# A minibinder against a halobacterial small CPxCG-related zinc finger protein

The starting design is a 91-residue minibinder that lays a β-sheet against a loop and neighbouring helices of a small CPxCG-related zinc finger protein from Halobacteria. All structures and binding effects described here are computed predictions, not experimental findings.

Target sequence: MSCPDCGGEEAVFSVPEPLEEYTPEAALTLALCSNCLRVRPSENPPTEGISGPLAGAIPDGEGGAAVVVLVSLLDSLALNRSAIVDCLEYAERKGVDVQLTLNRLQQEATDPHFDVARRQEQLDSFL

Starting design: STYLVSYTAEIDYVLNGKKKTLILNEQAFIPKERDGQIVEFEKKNNDGETLKVDLLFLLDGKTAAVVIDFYDINHPKDIYNAEAIVIVEEQ

Computed backbone of the complex, before any changes:
């Protein structure tokens, strides 16, 4: 599956039910581009998100999927503040180290559409 | 305690193929208990069009930031973001 913006390989994730309201169009599945980290609603079933590109970066299960929802929210920190807090808390309740996951995504992504490290610094103030 | 925050931004953006500019040059006193909270207001762009502006003040830590999200009230799905140039003085 190819990202419509940059042509990168995408991984598809199921959205945890409590976080569906925070996704674009209340999407049930999301595609994350391994090159630019853009997130979009997907019509494809989750198949390669855990074993495909980014498999080493994103933990299996609902905690890792919550980080994908979080990444979709990072473009607009002010507008998405409460949704971001909920995703952070959800991922941590599932045992996911969000900062470590974002570090791994930064290392794996070829050309992120946003400054991952800058966003990580800003997220330290959210909790 | 209170932060005195001076923030400036000149943000060029494109809406419907036309170049637009949002200018912010403001000061605010931000109590420490309000750090990380949203301040929302309306502002006119360089063409007199009304924008909804949401500011997030991130002042507690090594990296001070004023994060700006905004959109034209008539085009709420076209969201733009930026960061201001910031000077922070702890009171």
């Amino acid at each position: 599956m190819s990202c419509p913006d940059c042509g990168g390989e995408e991984a598809v994730f199921s959205v945890p039910e409590p976080l569906e309201e925070y996704t674009p169009e209340a999407a049930l599945t999301l595609a994350l581009c391994s090159n630019c980290l853009r997130v979009r609603p997907s019509e494809n079933p989750p198949t390669e998100g855990i074993s495909g590109p980014l498999a080493g970066a994103i933990p299996d299960g609902e905690g890792g999927a919550a980080v994908v929802v979080l990444v979709s929210l990072l473009d607009s920190l002010a507008l998405n503040r409460s949704a971001i807090v909920d995703c952070l808390e959800y991922a941590e309740r599932k045992g996911v180290d969000v900062q470590l996951t974002l570090n791994r995504l930064q290392q794996e992504a070829t050309d992120p559409h946003f400054d991952v490290a800058r966003r990580q610094e800003q997220l330290d103030s959210f909790l | 305690s209170t932060y005195l925050v001076s923030y400036t931004a000149e943000i060029d953006y494109v809406l419907n193929g036309k170049k637009k500019t949002l200018i912010l040059n403001e000061q605010a006193f931000i109590p420490k208990e309000r750090d990380g909270q949203i301040v929302e207001f309306e502002k006119k762009n360089n063409d007199g069009e009304t924008l909804k502006v949401d500011l997030l003040f991130l002042l507690d830590g090594k990296t001070a930031a004023v994060v700006i999200d905004f959109y034209d009230i008539n085009h709420p799905k076209d969201i733009y973001n930026a960061e201001a140039i910031v000077i922070v003085e702890e009171q």

Binder strands 3 to 6 form most of the interface. Asp69 and Asn81 hydrogen-bond to the backbone of the target's Asp75 to Leu79 segment, where a loop runs into a helix. The binder's Leu56 and Leu58 meet target Phe126, and its Glu83 pairs with target Arg118.

Each candidate is made from the reference, the best design so far, and compared with it. Target residues are always identified as such; all others belong to the binder.

## The sheet face and the target loop

The first candidate has methionine in place of Ala65, a strand 5 residue that only grazes target Arg118 and Gln122. The replacement is predicted to be highly damaging. No reliable bound arrangement emerges, so there are no new contacts to inspect, but a long side chain may not fit beneath the target helix.

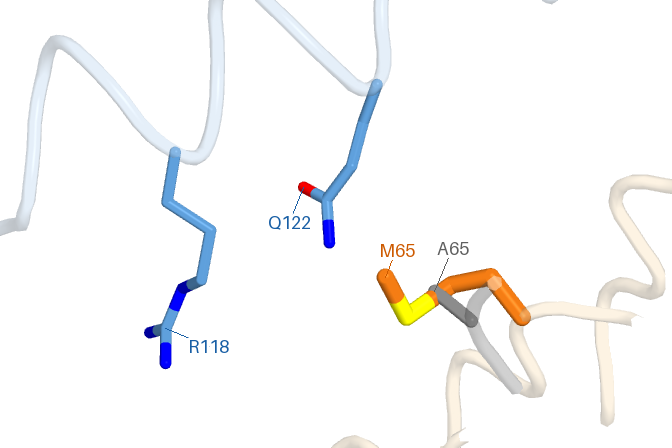
Methionine in place of Ala65 near target Arg118 and Gln122, with the old side chain gray, the new one orange and target residues blue. Only one of the repeated predictions is pictured each time, with dashes for its possible hydrogen bonds; a bond that most other predictions lack is treated as absent in the text.

On strand 3, valine goes in place of Ile38, which rests against target Ala78 and Arg81. This is predicted to be advantageous, and the candidate becomes the reference. Valine, also β-branched but one carbon smaller, touches the same residues, so the contacts do not explain the gain.

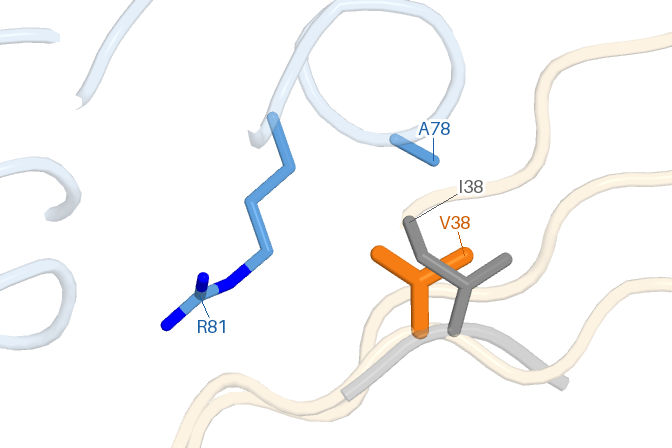
Valine in place of Ile38, beside target Ala78 and Arg81.

Next comes glutamine in place of Asp69 on strand 5. The aspartate sits against target Ser76, Ala78 and Leu79 and hydrogen-bonds to the backbone of target Leu77, Ala78 and Leu79. The candidate is expected to be a much weaker binder, and it cannot be placed on the target with confidence. A short, charged carboxylate probably suits the exposed backbone NH groups at the start of a helix better than a longer, neutral amide.

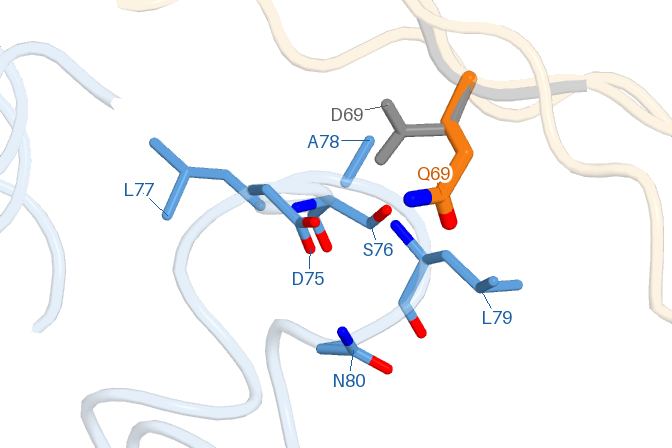
Glutamine in place of Asp69, overlaid on the reference pose beside target Asp75 to Asn80.

Strand 6 receives methionine in place of Asn81, which hydrogen-bonds to target Ser76 and the backbone of target Asp75. The change is predicted to be very harmful and leaves the binding mode uncertain. Methionine cannot reproduce an amide's hydrogen bonding, which is a plausible cause.

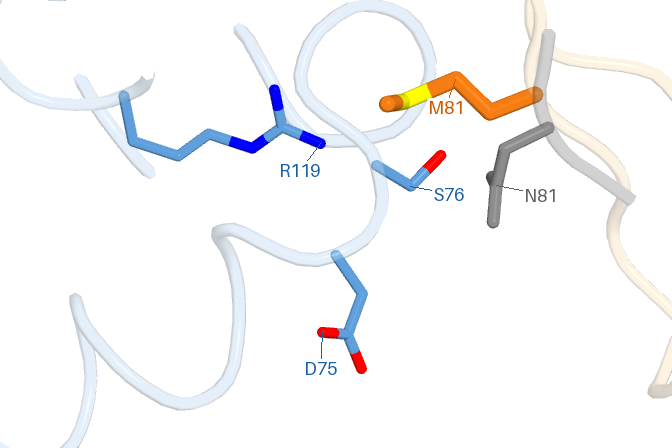
Methionine in place of Asn81, with target Asp75, Ser76 and Arg119.

One candidate combines asparagine in place of Asp35 with phenylalanine in place of Asp54. Asp35, in a loop, brushes target Arg81 and Ser125, while Asp54, on strand 4, lies against target Ala78 and Leu79. The pair is predicted to be highly advantageous, and both replacements enter the reference. Asn35 only skims target Ser125, Phe54 covers target Ala78 and Leu79, and the binder's Tyr71 now also meets that leucine. An aromatic ring should suit this nonpolar patch better than a carboxylate, although neither replacement can be credited alone.

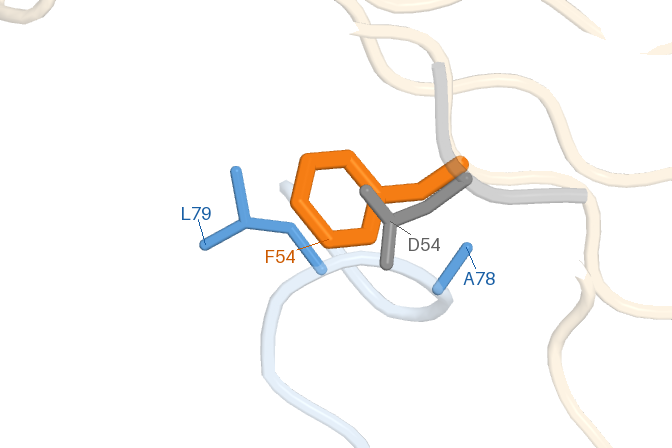
Phenylalanine in place of Asp54, beside target Ala78 and Leu79.

Glutamate in place of Phe54 then exchanges the ring lying on target Ala78 and Leu79 for an acid. A far weaker binder is expected, with no dependable model of the complex. This supports the inference that the patch prefers a hydrophobic partner, since it offers nothing to repay stripping water from a charge.

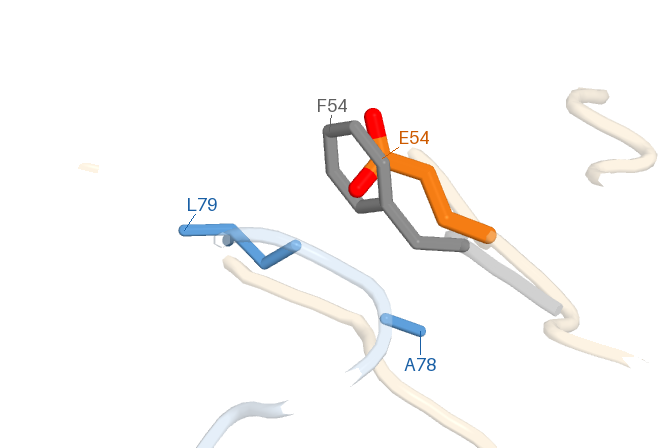
Glutamate in place of Phe54, overlaid on the reference pose with target Ala78 and Leu79.

## The carboxylates of strands 5 and 6

Glutamate in place of Asp69 keeps the charge facing the backbone of target Leu77 to Leu79 and adds a methylene. It is predicted to be very damaging. Glu69 still makes the backbone hydrogen bonds, but it no longer packs against target Leu79, and Asn81 loses its bonds to target Asp75 and Ser76. The extra length seems to disturb the fit along the rest of the loop.

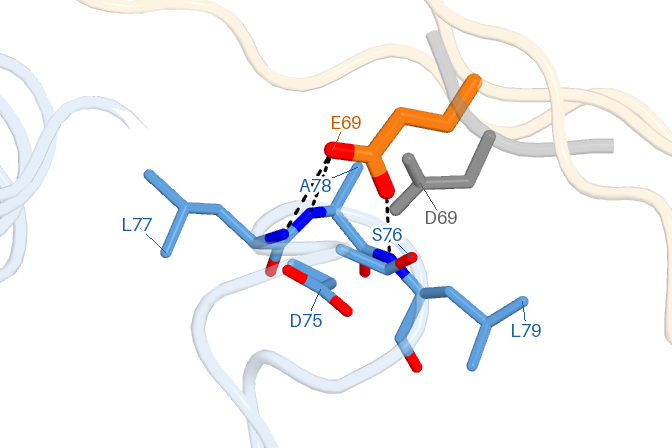
Glutamate in place of Asp69, alongside target Asp75 to Leu79.

Another candidate has arginine in place of Glu83, the strand 6 residue that forms salt bridges with target Arg118 and Arg119 and a hydrogen bond with target Gln122. The charge reversal is predicted to be severely harmful. No convincing complex is obtained, and repulsion from the target arginines is the likely reason.

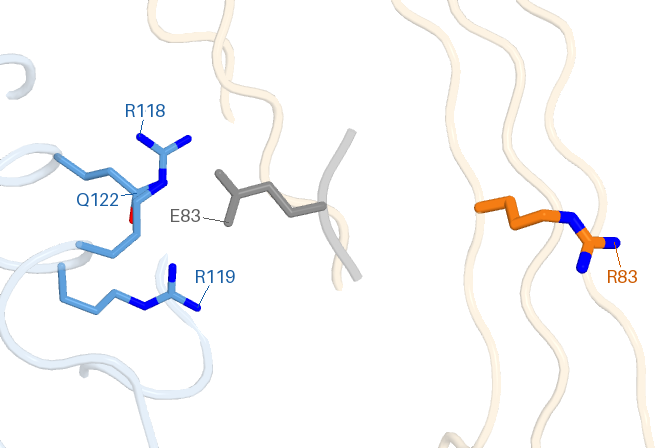
Arginine in place of Glu83, overlaid on the reference pose with target Arg118, Arg119 and Gln122.

Isoleucine in place of Asp69 puts a branched hydrocarbon where the carboxylate bonds to the backbone of target Leu77 to Leu79. This candidate is expected to bind much more weakly, and its position on the target is unresolved. Isoleucine would presumably cover the backbone NH groups without giving them an acceptor.

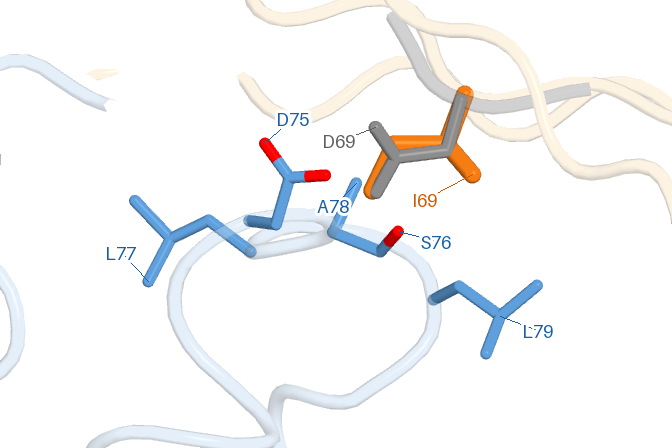
Isoleucine in place of Asp69, overlaid on the reference pose beside target Asp75 to Leu79.

With tyrosine in place of Glu83, a neutral ring succeeds the partner of target Arg118, Arg119 and Gln122. The replacement is predicted to be harmful. Tyr83 leans on target Arg118, but the salt bridges and the hydrogen bond are gone. Aromatic rings can pack well against arginine, which may be why the predicted cost is smaller than for charge reversal.

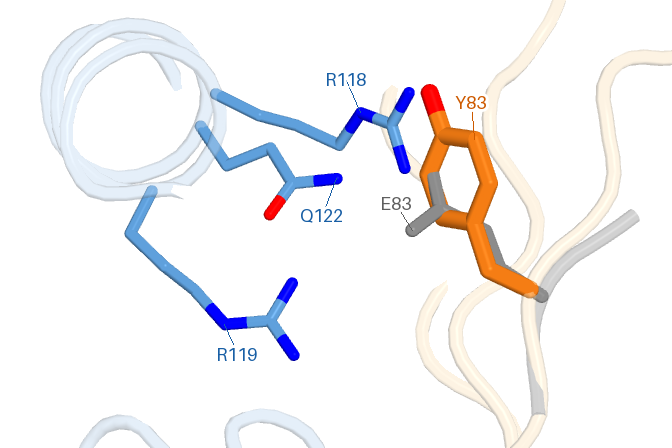
Tyrosine in place of Glu83, near target Arg118, Arg119 and Gln122.

Tyrosine in place of Phe54 is next paired with glutamine in place of Asp69, altering both the ring on target Ala78 and Leu79 and the acceptor for the adjoining target backbone. The combination is expected to be a weaker binder. Both new residues keep their predecessors' contacts, and Asn35 gains a bond to the backbone of target Ser125. However, Val38 leaves target Ala78, Tyr71 leaves target Leu79, and Asn81 loses its bond to target Asp75. That last loss also accompanies Glu69, suggesting a problem of length at position 69, though the two replacements' effects cannot be separated.

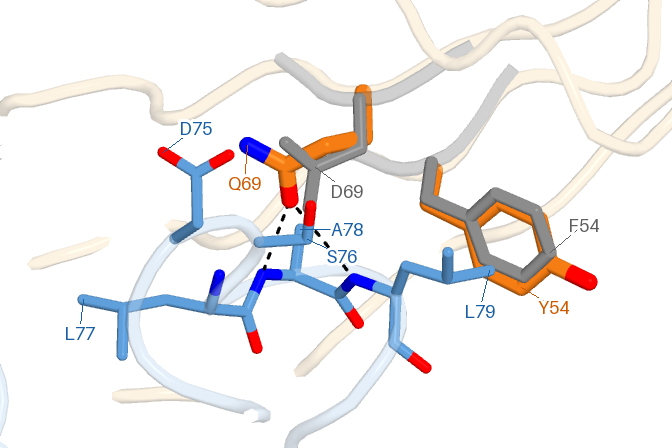
Tyrosine in place of Phe54 and glutamine in place of Asp69, with target Asp75 to Leu79.

## Strands 4 and 5 against the target helices

On strand 4, glutamate goes in place of Leu56, which nestles among target Leu77, Ala78 and Phe126. This is predicted to be strongly damaging. Glu56 keeps target Ala78 and forms a salt bridge with target Arg81, but the binder shifts and Tyr71 comes off target Leu79. The ion pair apparently cannot make up for the lost hydrophobic packing on target Leu77 and Phe126.

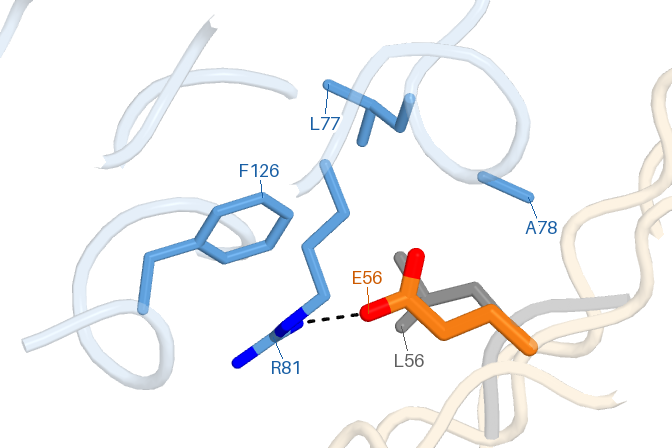
Glutamate in place of Leu56, among target Leu77, Ala78, Arg81 and Phe126.

Threonine in place of Ala65 modestly enlarges a side chain that lies just within reach of target Arg118. The replacement is predicted to be helpful and is carried into the reference. Thr65 makes only glancing contact with target Arg118 and Gln122. Elsewhere, Asn35 bonds to the backbone of target Ser125 and Lys77 forms a salt bridge with target Glu25, while Val38 leaves target Ala78. The benefit may therefore be indirect, arising from a small adjustment in how the sheet sits.

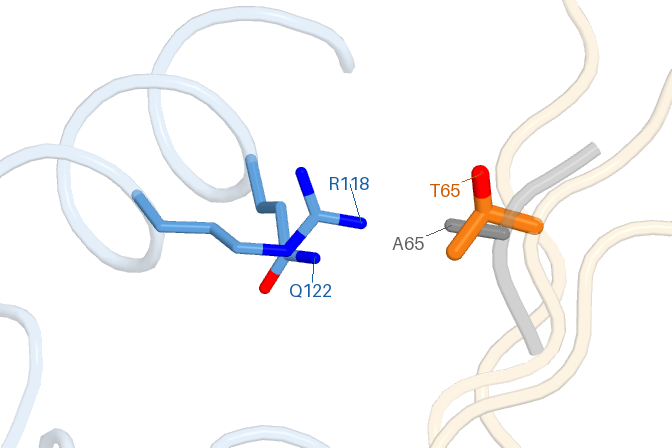
Threonine in place of Ala65, near target Arg118 and Gln122.

One position along strand 5, alanine goes in place of Val66, which has no lasting contact with the target. The candidate is expected to be a much weaker binder. Ala66 likewise stays clear of the target, and the salt bridge from Lys77 to target Glu25 disappears. Direct contacts offer no explanation, but side chains alternate sides along a strand, so Val66 may support the sheet from behind.

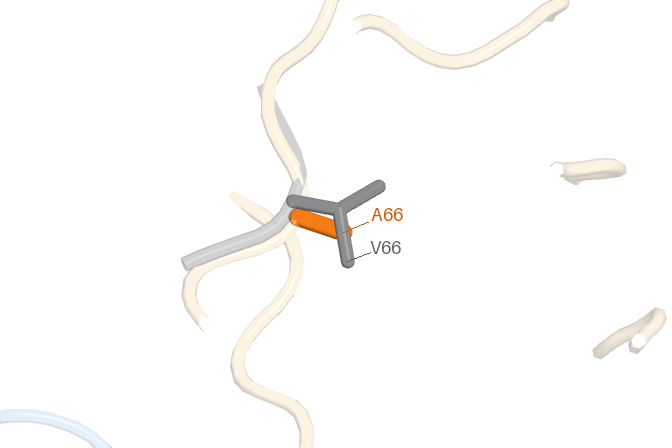
Alanine in place of Val66, with no target residue close enough to be drawn.

The following candidate has aspartate in place of Leu58, on strand 4 against target Gln122 and Phe126, and asparagine in place of Ile79, a loop residue resting on target Leu79. Together they are predicted to be very harmful. Asp58 hydrogen-bonds to target Ser125, and Asn79 hardly reaches target Ser76 and Leu79. Val38 and Leu56 pick up target Ala78 and Arg81 respectively, while Asn35 and Asn81 lose their bonds to target Ser125 and Ser76. Reduced nonpolar packing is a likely cause, but either site could be responsible.

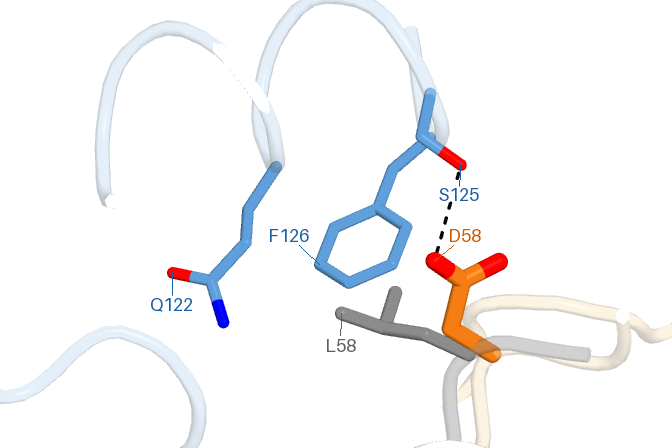
Aspartate in place of Leu58, beside target Gln122, Ser125 and Phe126.

Phenylalanine in place of Leu56 brings a larger hydrophobe to the site lined by target Leu77, Ala78 and Phe126. Much weaker binding is expected. The ring touches target Ala78, Arg81 and Phe126 but misses target Leu77, while Leu58 parts from target Phe126 and Lys77 from target Glu25. Glutamate here also misses target Leu77, so leucine's shape seems to matter along with its hydrophobicity.

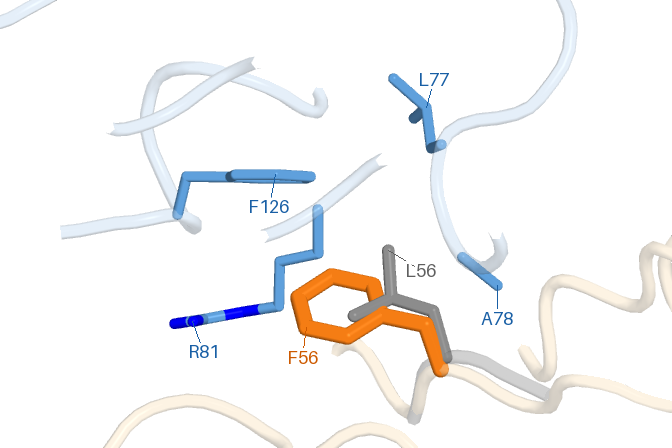
Phenylalanine in place of Leu56, among target Leu77, Ala78, Arg81 and Phe126.

Tryptophan in place of Tyr71 enlarges the strand 5 ring that lies on target Leu79. It is predicted to be highly damaging. Trp71 still meets that leucine, but the links from Asn35 to target Ser125 and from Lys77 to target Glu25 are lost. The local contact does not account for the result, though the bulkier ring may unsettle the edges of the interface.

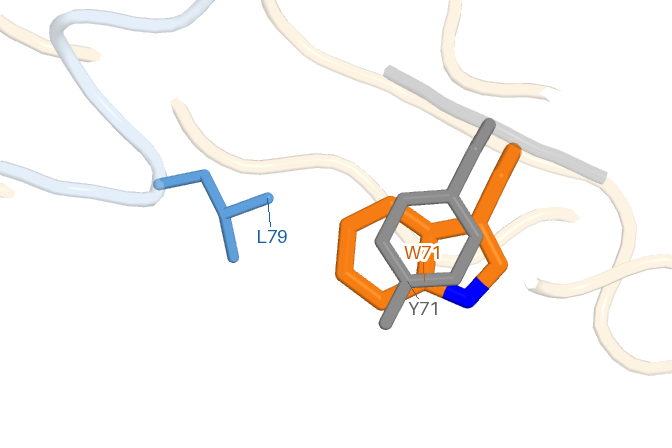
Tryptophan in place of Tyr71, beside target Leu79.

Glutamate in place of Thr65 introduces an acid where the reference only brushes target Arg118 and Gln122. The change is predicted to be very harmful. Glu65 forms a salt bridge with that arginine and both packs against and hydrogen-bonds to the glutamine, and Val38 regains target Ala78. Yet Leu58 loses target Phe126, Asn35 its bond to target Ser125, and Lys77 its bridge to target Glu25. As with methionine, a long side chain here may keep the sheet from settling against the helix.

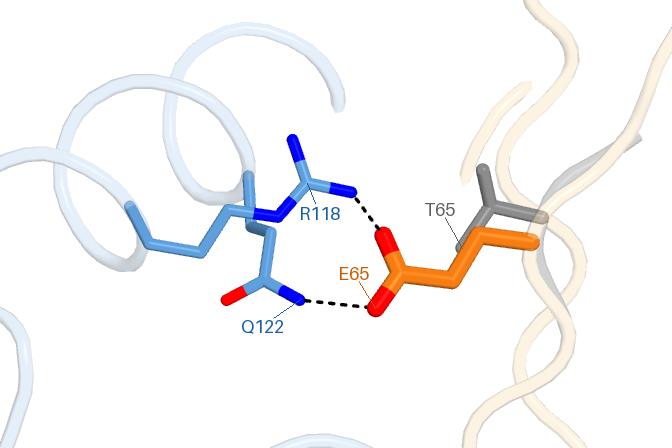
Glutamate in place of Thr65, near target Arg118 and Gln122.

Tyrosine in place of Leu58 sets an aromatic ring where leucine meets target Gln122 and Phe126. This candidate is expected to be a far weaker binder. Tyr58 lies against target Gln122, Ser125 and Phe126 and hydrogen-bonds to the glutamine's backbone, but Asn35 and Lys77 again lose their links to target Ser125 and Glu25. Making room for the ring probably costs more than its added contacts return.

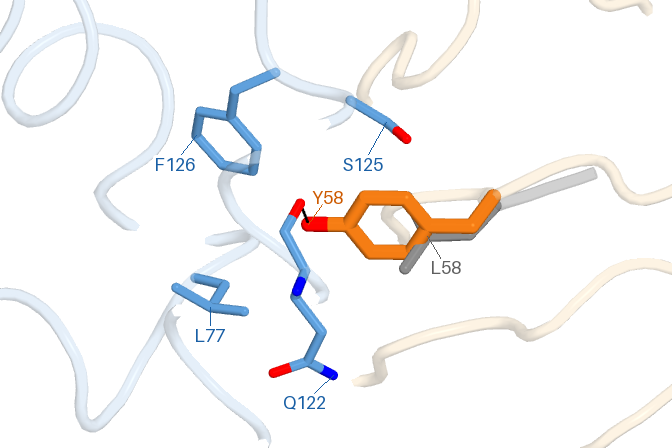
Tyrosine in place of Leu58, with target Leu77, Gln122, Ser125 and Phe126.

## The whole interface

The best design of the series carries asparagine in place of Asp35, valine in place of Ile38, phenylalanine in place of Asp54 and threonine in place of Ala65. It is expected to be a much stronger binder than the starting design, and its interface is modelled with confidence.

Final design: STYLVSYTAEIDYVLNGKKKTLILNEQAFIPKERNGQVVEFEKKNNDGETLKVFLLFLLDGKTATVVIDFYDINHPKDIYNAEAIVIVEEQ

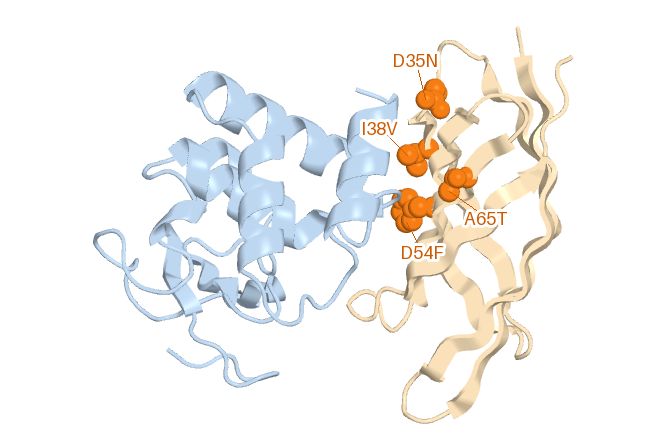
The whole final complex, with the target pale blue, the binder pale orange and side chains that differ from the start as orange spheres.

The predictions favor short polar side chains along the target loop: aspartate at binder position 69 for the backbone of target Leu77 to Leu79, and asparagine at 81 beside target Asp75 and Ser76. Opposite target Arg118 and Arg119, they favor glutamate at 83.

Around these polar anchors, the preferred surface is nonpolar and closely sized. Phe54, Tyr71 and Ile79 gather around target Leu79, Leu56 and Leu58 meet target Phe126, and Val38 rests on target Arg81. Position 65 does best with a compact threonine, and valine is preferred to alanine at 66 despite making no steady contact. The outlying links from Asn35 to target Ser125 and from Lys77 to target Glu25 accompany the best design, although their own contributions are not isolated.

The predictions argue against lengthening the side chain at 69 or removing its hydrogen bonding, placing acids at 54 or 56, giving up the negative charge at 83, and adding bulk at 56, 58 or 71, or beyond threonine at 65. In these models, a new salt bridge or hydrogen bond tends not to pay when it disturbs the fit of the surrounding sheet.